# Mutating a nanobody against an Hpt domain-containing protein

The target is an Hpt domain-containing protein from Bacteroidota.

Target sequence: MDNLMAISRQNHSFVREILEVYLTSTPKDLDKLEHHVHDKNWEMVRYFAHKLKSSSFTIGFDKGYRIFQTMEDIIKDQQDVSVIPEHLDQAQRLCHEAQVQVKIELSSYV

Starting nanobody, numbered sequentially along the chain: DVQLVESGGGLVQAGGSLGLSCAASGTDGAFIGMGWYRQAPGKQREMVATSVIGSPPKYADSAKGRFTISRDNAKNTVYLQMNSLKPEDTAVYYCNYVQFPTIRDAREYWGQGTQVTVSS

The two are predicted to dock like this:
Amino acid sequence: MDNLMAISRQNHSFVREILEVYLTSTPKDLDKLEHHVHDKNWEMVRYFAHKLKSSSFTIGFDKGYRIFQTMEDIIKDQQDVSVIPEHLDQAQRLCHEAQVQVKIELSSYV
Amino acid sequence: DVQLVESGGGLVQAGGSLGLSCAASGTDGAFIGMGWYRQAPGKQREMVATSVIGSPPKYADSAKGRFTISRDNAKNTVYLQMNSLKPEDTAVYYCNYVQFPTIRDAREYWGQGTQVTVSS
């Protein structure tokens, strides 16, 4: 159920800015993450997973937060990294859906 | 309930400086946007400075070069350092905080304001 106790008109541009930062940064960070997964550079994978986790938290994207936390934890806890490419595929799909939803929400803040 | 408390306002001579602060309490949630707005007598409230995680600060043209916004996320506190103050800066200054519990549910919070008066 949407919370219609929403943002005052004078603050619409501020909310749009927050959402636009997500749309600007996420494709670039996902490209970097994908590159490092393919190169098996696990330190950088952990770095970009952490960054994407924080970005997801910023806009209330819980599914993104959780998948990136899982990727981060697999590397931190020295688990089997061979599952990381599958998690990357899932993360890319989830972030695409989130970007679509963010674009929809942007139209609410003219 | 989230509560925002501004402090640091007062009377200062033109050319002087003031530091404002605003602390949030009443929630564990992170605040993604923090900002300062002001309302001068007879005018509409206007943006002065905003801080969004992951972005450089933004300033109104009237504030650029004179005001600096900063934040302490651990204390949920935003600051505004105001230098080279002019009589035109006289206003009630309000802090505003934004968080997103979900993508669809942005919430904003406003303080009650602190008076800044700049004498000529």

All structures and binding effects described here come from computation, and none has been measured.

## T102D

T102, in the nanobody's CDR3, only grazes target I59 and G60. Replacing it with aspartate leaves computed binding about the same, and the starting design remains the current lead. The aspartate sits just as loosely, which suggests that this position contributes little.

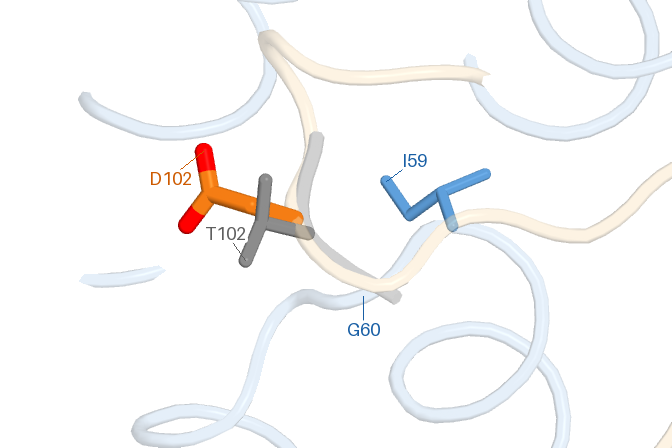
T102D beside target I59 and G60, with the old side chain in gray, the new one in orange and target residues in blue. Throughout, dashed lines are the polar contacts of just the one model drawn; a bond that most other predictions lack is treated as absent in the text.

## V52I

V52 in CDR2 rests against target F14, E17 and I18. Isoleucine is predicted to improve binding greatly, and this mutant becomes the current lead.

I52 meets the same helical residues, so its extra carbon probably fills the space more snugly. Elsewhere, binder T50 gains a hydrogen bond to target E17 and binder V98 reaches target V15, although hydrogen bonds to target N11 are lost.

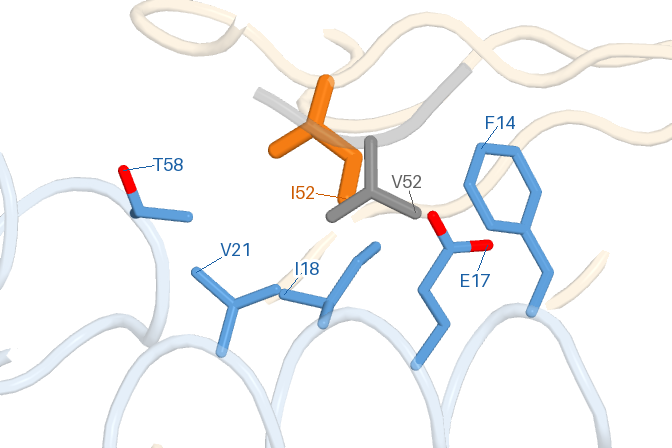
V52I with target F14, E17, I18, V21 and T58.

## G33A

G33 in CDR1 makes scant contact with target F14 and I18. With alanine here, computed binding goes down, and the current lead is unchanged.

The methyl group packs against both residues, but the nanobody shifts and its I32 loses target I18 and F57. In this setting, the added contact seems to cost neighboring ones.

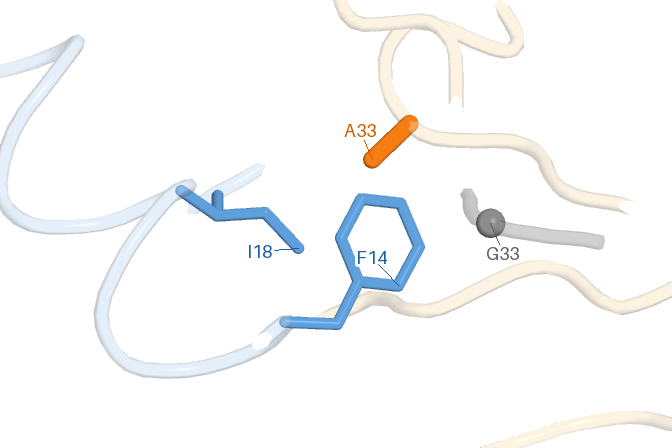
G33A next to target F14 and I18.

## Y109R

The nanobody's Y109, in CDR3, has no consistent contact with the target. The arginine mutant is less likely to bind, by the model, and is set aside.

R109 reaches N3 and L4 in the target's N-terminal loop. The pose also moves, and binder T50 loses its hydrogen bond to target E17, so the rearrangement may outweigh the gain.

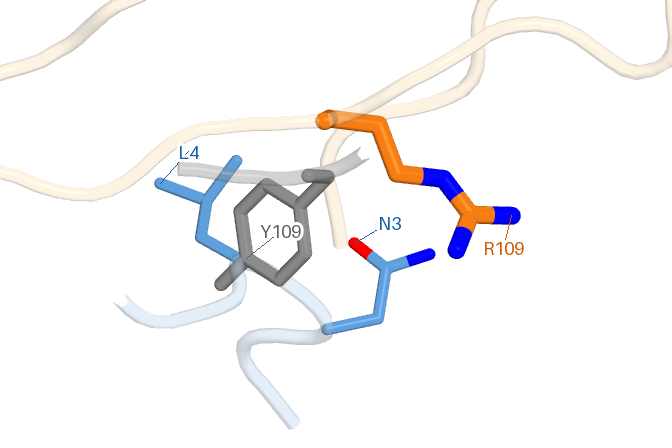
Y109R with target N3 and L4.

## A106P

A106 in CDR3 lies against target V15. Proline is predicted to impair binding, so alanine stays.

P106 still touches target V15, and binder A30 gains contact with target F57. These contacts do not explain the decline, though proline's restricted backbone may suit the loop poorly.

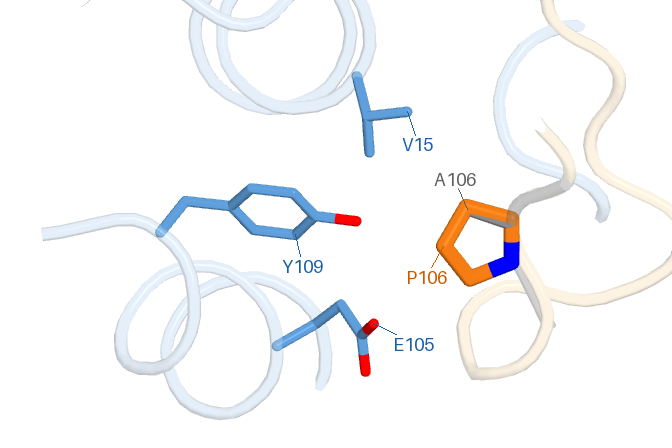
A106P near the target's V15, E105 and Y109.

## T50I, S51G and F100W

In CDR2, T50 touches target F14 and hydrogen-bonds to target E17, while S51 only brushes F14. In CDR3, F100 sits among target V15, I18, L19 and I59. With isoleucine, glycine and tryptophan in their respective places, the mutant is expected to be a much weaker binder and is dropped.

The model cannot place it reliably on the target. Loss of the threonine hydroxyl, a looser backbone or an oversized ring could each be responsible, and their effects cannot be separated.

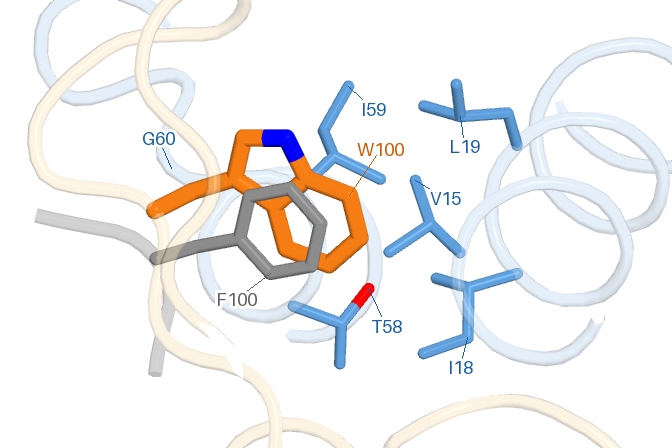
F100W among target V15, I18, L19, T58, I59 and G60.

## G35W

G35 in CDR1 is just within reach of target F14. Computed binding falls sharply with tryptophan, and glycine is kept.

No dependable binding arrangement emerges. A large indole probably cannot fit where the nanobody closes around target F14.

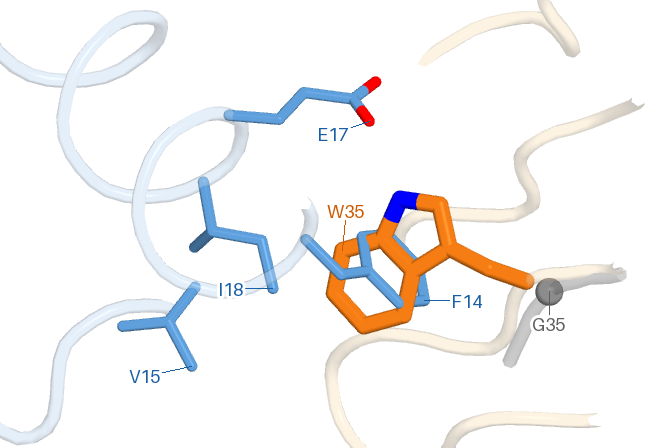
G35W laid onto the earlier design's pose, with target F14, V15, E17 and I18.

## A106I

Binder A106, which contacts target V15, is now changed to isoleucine. By the model, this mutant is far less likely to bind, and it is not retained.

Its position on the target is too uncertain for contacts to be read. Taken with the proline result, this suggests that the site prefers a small side chain.

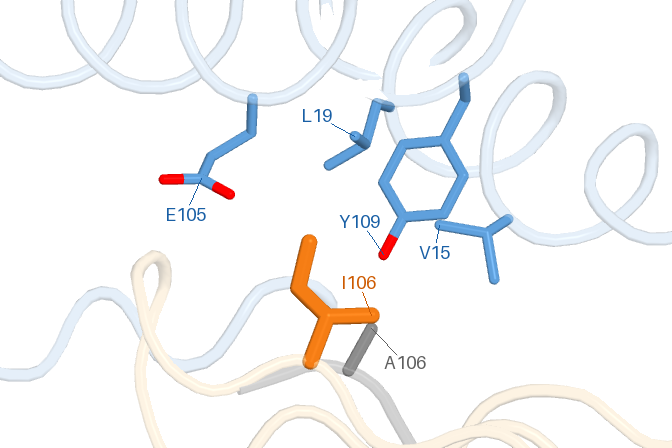
A106I with the target's V15, L19, E105 and Y109.

## N96K

N96, at the base of CDR3, leans on target F14. Mutation to lysine is predicted to impair binding, and the current lead stands.

K96 keeps that contact and hydrogen-bonds to the backbone of target N11. Target E17 trades its hydrogen bond with binder T50 for a salt bridge with binder K58. The new polar contacts may not repay the cost of drawing a charged side chain out of water.

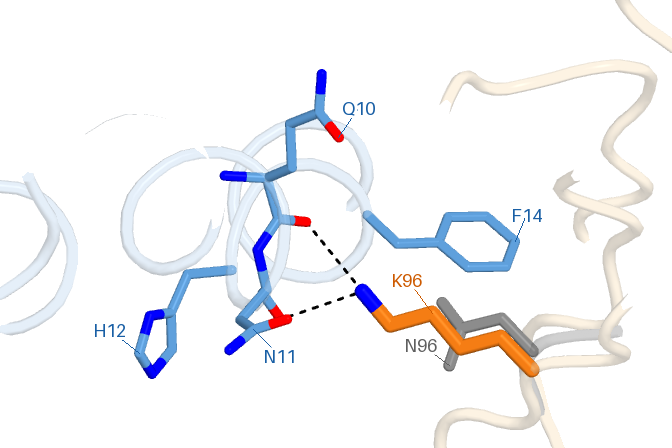
N96K beside target Q10, N11, H12 and F14.

## I52L

Binder I52 packs against target F14, E17 and I18. Its isomer leucine sends computed binding steeply down, so isoleucine remains.

L52 touches the same residues, but supporting contacts that arrived with isoleucine disappear, including the hydrogen bond from binder T50 to target E17, while others form. Valine and isoleucine both branch at the β-carbon and leucine does not, so shape probably matters here as well as hydrophobic bulk.

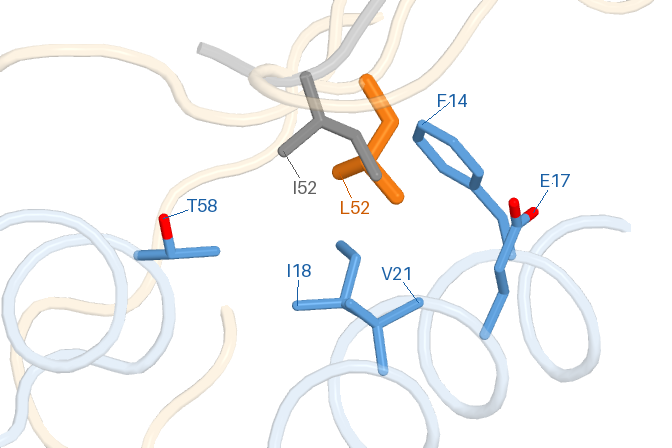
I52L with target F14, E17, I18, V21 and T58.

## I103L

I103 in CDR3 forms a backbone-to-backbone hydrogen bond with target I59 and nestles among target I59, F61, A98, Q101 and V102. The leucine mutant is expected to bind far more weakly and is discarded.

L103 loses the backbone bond along with target F61 and A98, and touches target E105 instead. Isoleucine's shape appears to let side chain and backbone engage at the same time.

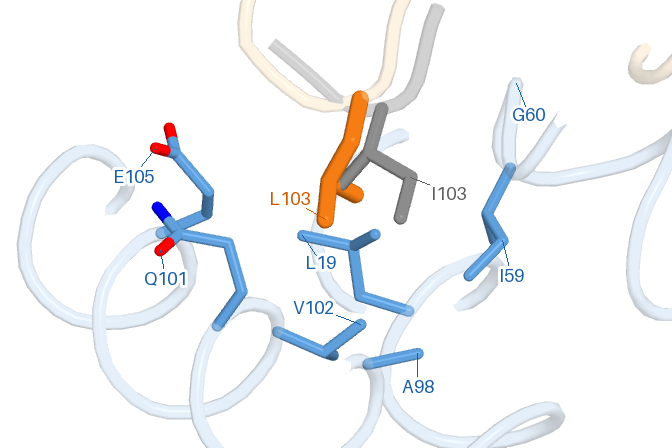
I103L amid target L19, I59, G60, A98, Q101, V102 and E105.

## I32Q

I32 in CDR1 contacts target I18, F57 and T58. With glutamine, computed binding goes up, and the mutation joins V52I in the current lead.

Q32 gives up target I18 but stays against F57 and T58, adding a hydrogen bond to the F57 backbone. Binder I52 and I53 also reach target T58 and F57, respectively. The amide probably helps by satisfying a backbone polar group while the rest of the side chain still packs.

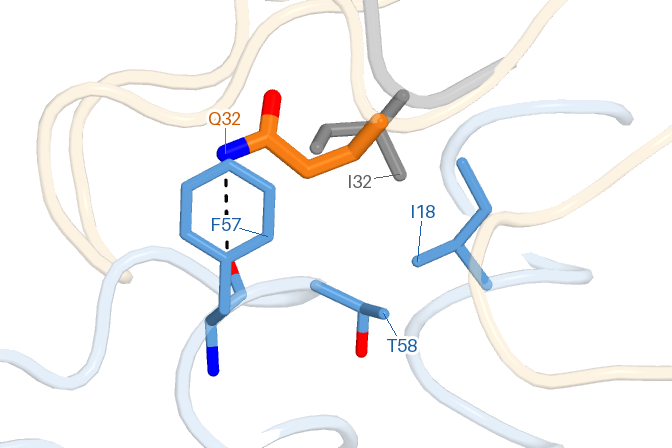
I32Q beside target I18, F57 and T58.

## R104K

R104 in CDR3 lies along target Q101 and E105. Lysine makes no appreciable difference to predicted binding, and the current lead keeps arginine. K104 has the same partners, so either long, positive side chain seems acceptable beside the glutamate.

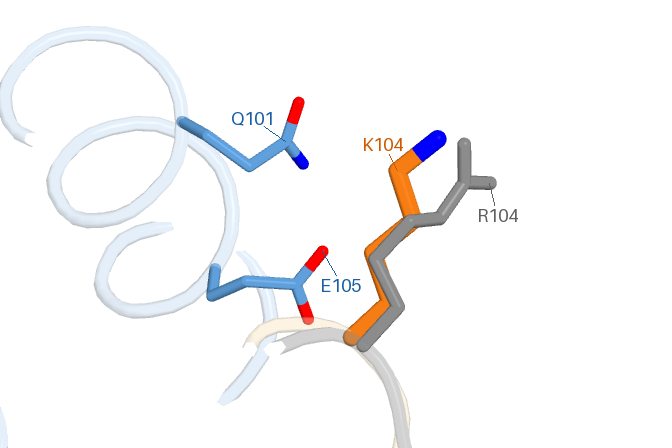
R104K with target Q101 and E105.

## V98M

V98 in CDR3 sits against target F14, V15 and I18. Methionine is predicted to impair binding severely and is not adopted.

M98 retains these neighbors, but the nanobody moves. Binder F100 loses target V15, and binder T50 loses its hydrogen bond to target E17. The longer side chain likely pushes a closely fitted surface out of register.

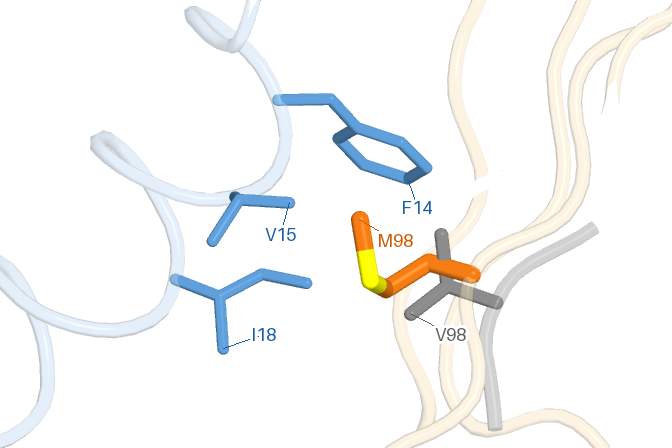
V98M against target F14, V15 and I18.

## T50N

Binder T50 touches target F14 and E17 and hydrogen-bonds to the latter. Computed binding is essentially level with asparagine, so threonine stays.

N50 preserves the F14 contact and the hydrogen bond, and binder K58 gains a salt bridge to target E17. One small hydrogen-bond donor apparently substitutes for another.

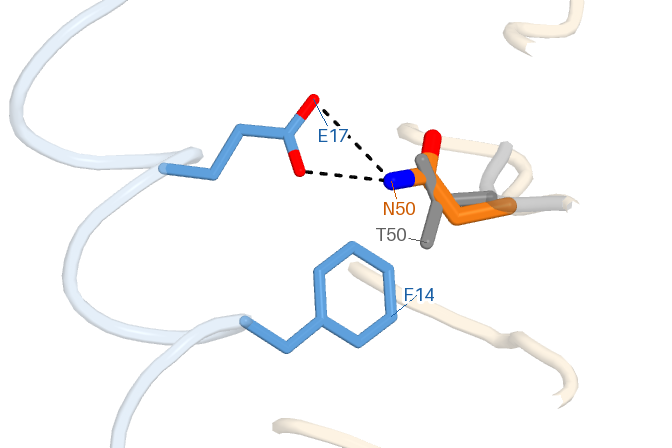
T50N next to target F14 and E17.

## G33F

Binder G33, still only skimming target F14 and I18, is replaced by phenylalanine. The model rates this mutant much less likely to bind, and it goes no further.

No trustworthy pose is found. Since even alanine reaches both target residues, there is probably no room for a ring.

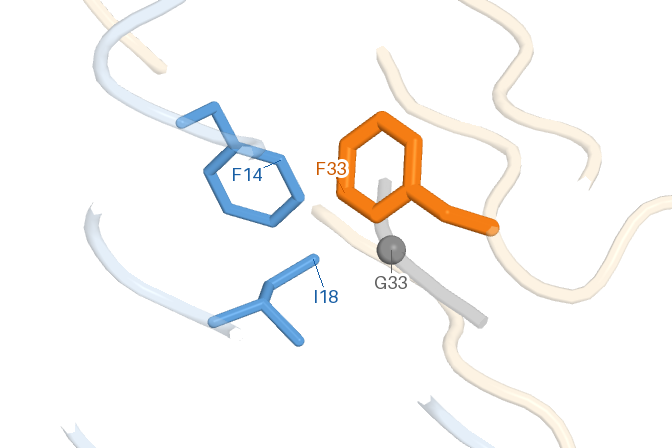
G33F with target F14 and I18.

## G33A, P101E and Y109R

Binder G33 lightly touches target F14 and I18, P101 in CDR3 grazes target G60, and binder Y109 has no stable partner. Changing them to alanine, glutamate and arginine is predicted to improve binding, and all three mutations enter the current lead.

A33 packs against target F14 and I18, and R109 against target N3. The nanobody's own N-terminus joins in, with D1 touching target N3, and V2 making a backbone hydrogen bond to N3 and contacting target L4. Binder E101 lies near target D2, a pairing of like charges that would normally be unfavorable.

Broader engagement of the target's N-terminal loop may explain the gain, but no single mutation can be credited. G33A and Y109R each lower computed binding when tried alone, before I32Q is present, and P101E is never tested by itself.

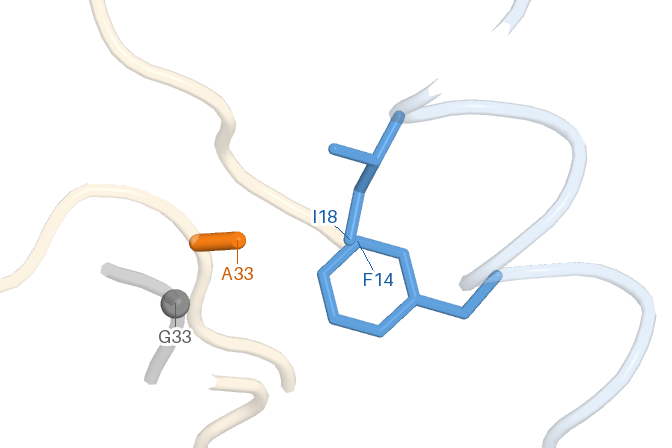
G33A in the combined mutant, with target F14 and I18.

## N96V, F100S and I103Y

In the current lead's CDR3, N96 hydrogen-bonds to target N11, and F100 contacts target V15, I18, L19 and I59. Binder I103 bonds to the backbone of target I59 and packs between that loop and the helix bearing target A98. With valine, serine and tyrosine at these positions, computed binding drops greatly, and the mutant is rejected.

The pose shifts and V96 has no lasting contact. S100 makes backbone hydrogen bonds with target T58 and G60 but leaves V15, I18 and L19, while Y103 loses the backbone bond to target I59. The nanobody's N-terminal contacts also go. Lost hydrophobic packing is a plausible cause, though the blame cannot be divided among the mutations.

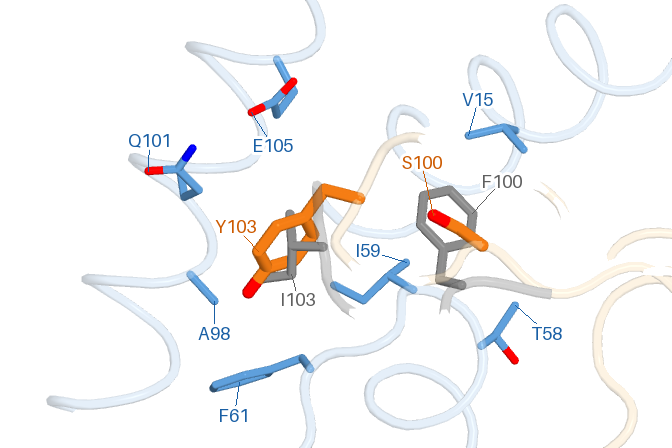
I103Y and F100S with target V15, T58, I59, F61, A98, Q101 and E105.

## F100Y

Binder F100 occupies the nonpolar patch formed by target V15, I18, L19 and I59. The tyrosine mutant is expected to be a far weaker binder, and phenylalanine is retained.

Y100 loses target V15 while keeping the other partners. Its hydroxyl gains no hydrogen bond to the target and probably adds both length and polarity where neither is welcome.

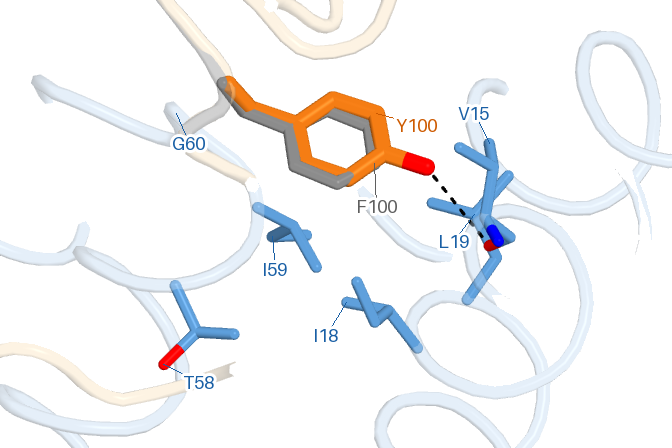
F100Y among target V15, I18, L19, T58, I59 and G60.

## The resulting design and what the target favors

The best design overall carries I32Q, G33A, V52I, P101E and Y109R. It is predicted to bind much better than the starting nanobody, and its interface is modelled with confidence.

Final sequence: DVQLVESGGGLVQAGGSLGLSCAASGTDGAFQAMGWYRQAPGKQREMVATSIIGSPPKYADSAKGRFTISRDNAKNTVYLQMNSLKPEDTAVYYCNYVQFETIRDARERWGQGTQVTVSS

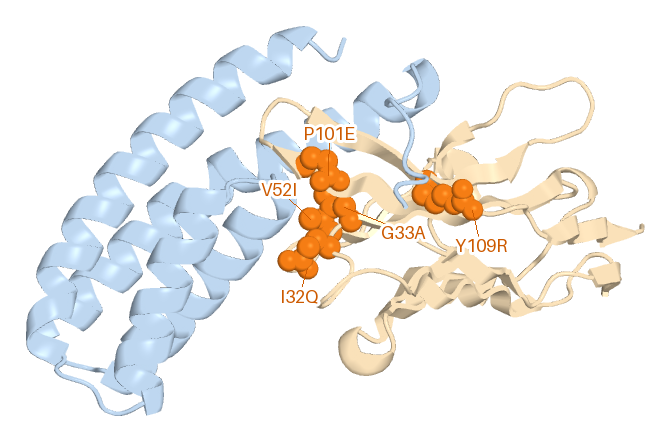
The whole final complex, with the target in pale blue, the binder in pale orange and side chains that differ from the start as orange spheres.

The predictions favor a closely fitted hydrophobic core over the target's F14, V15, I18, L19 and I59. On the binder, this means isoleucine at 52, valine at 98, phenylalanine at 100 and isoleucine at 103, whose backbone also bonds to target I59.

Around that core, they favor polar groups with partners. Binder Q32 hydrogen-bonds to target S54 and T58 in the final model, and threonine or asparagine at 50 serves target E17. Binder Y37, N96 and E108 bond to target N11. Position 104 accepts arginine or lysine, and 102 accepts threonine or aspartate. Binder A33, E101 and R109 are supported only as a set, accompanied by wider contact with the target's N-terminal loop.

The predictions argue against large side chains at binder positions 33, 35 and 106, proline at 106 and lysine at 96. They also warn against seemingly conservative swaps in the core, where leucine at 52 or 103, methionine at 98 and tyrosine at 100 each sharply reduce computed binding.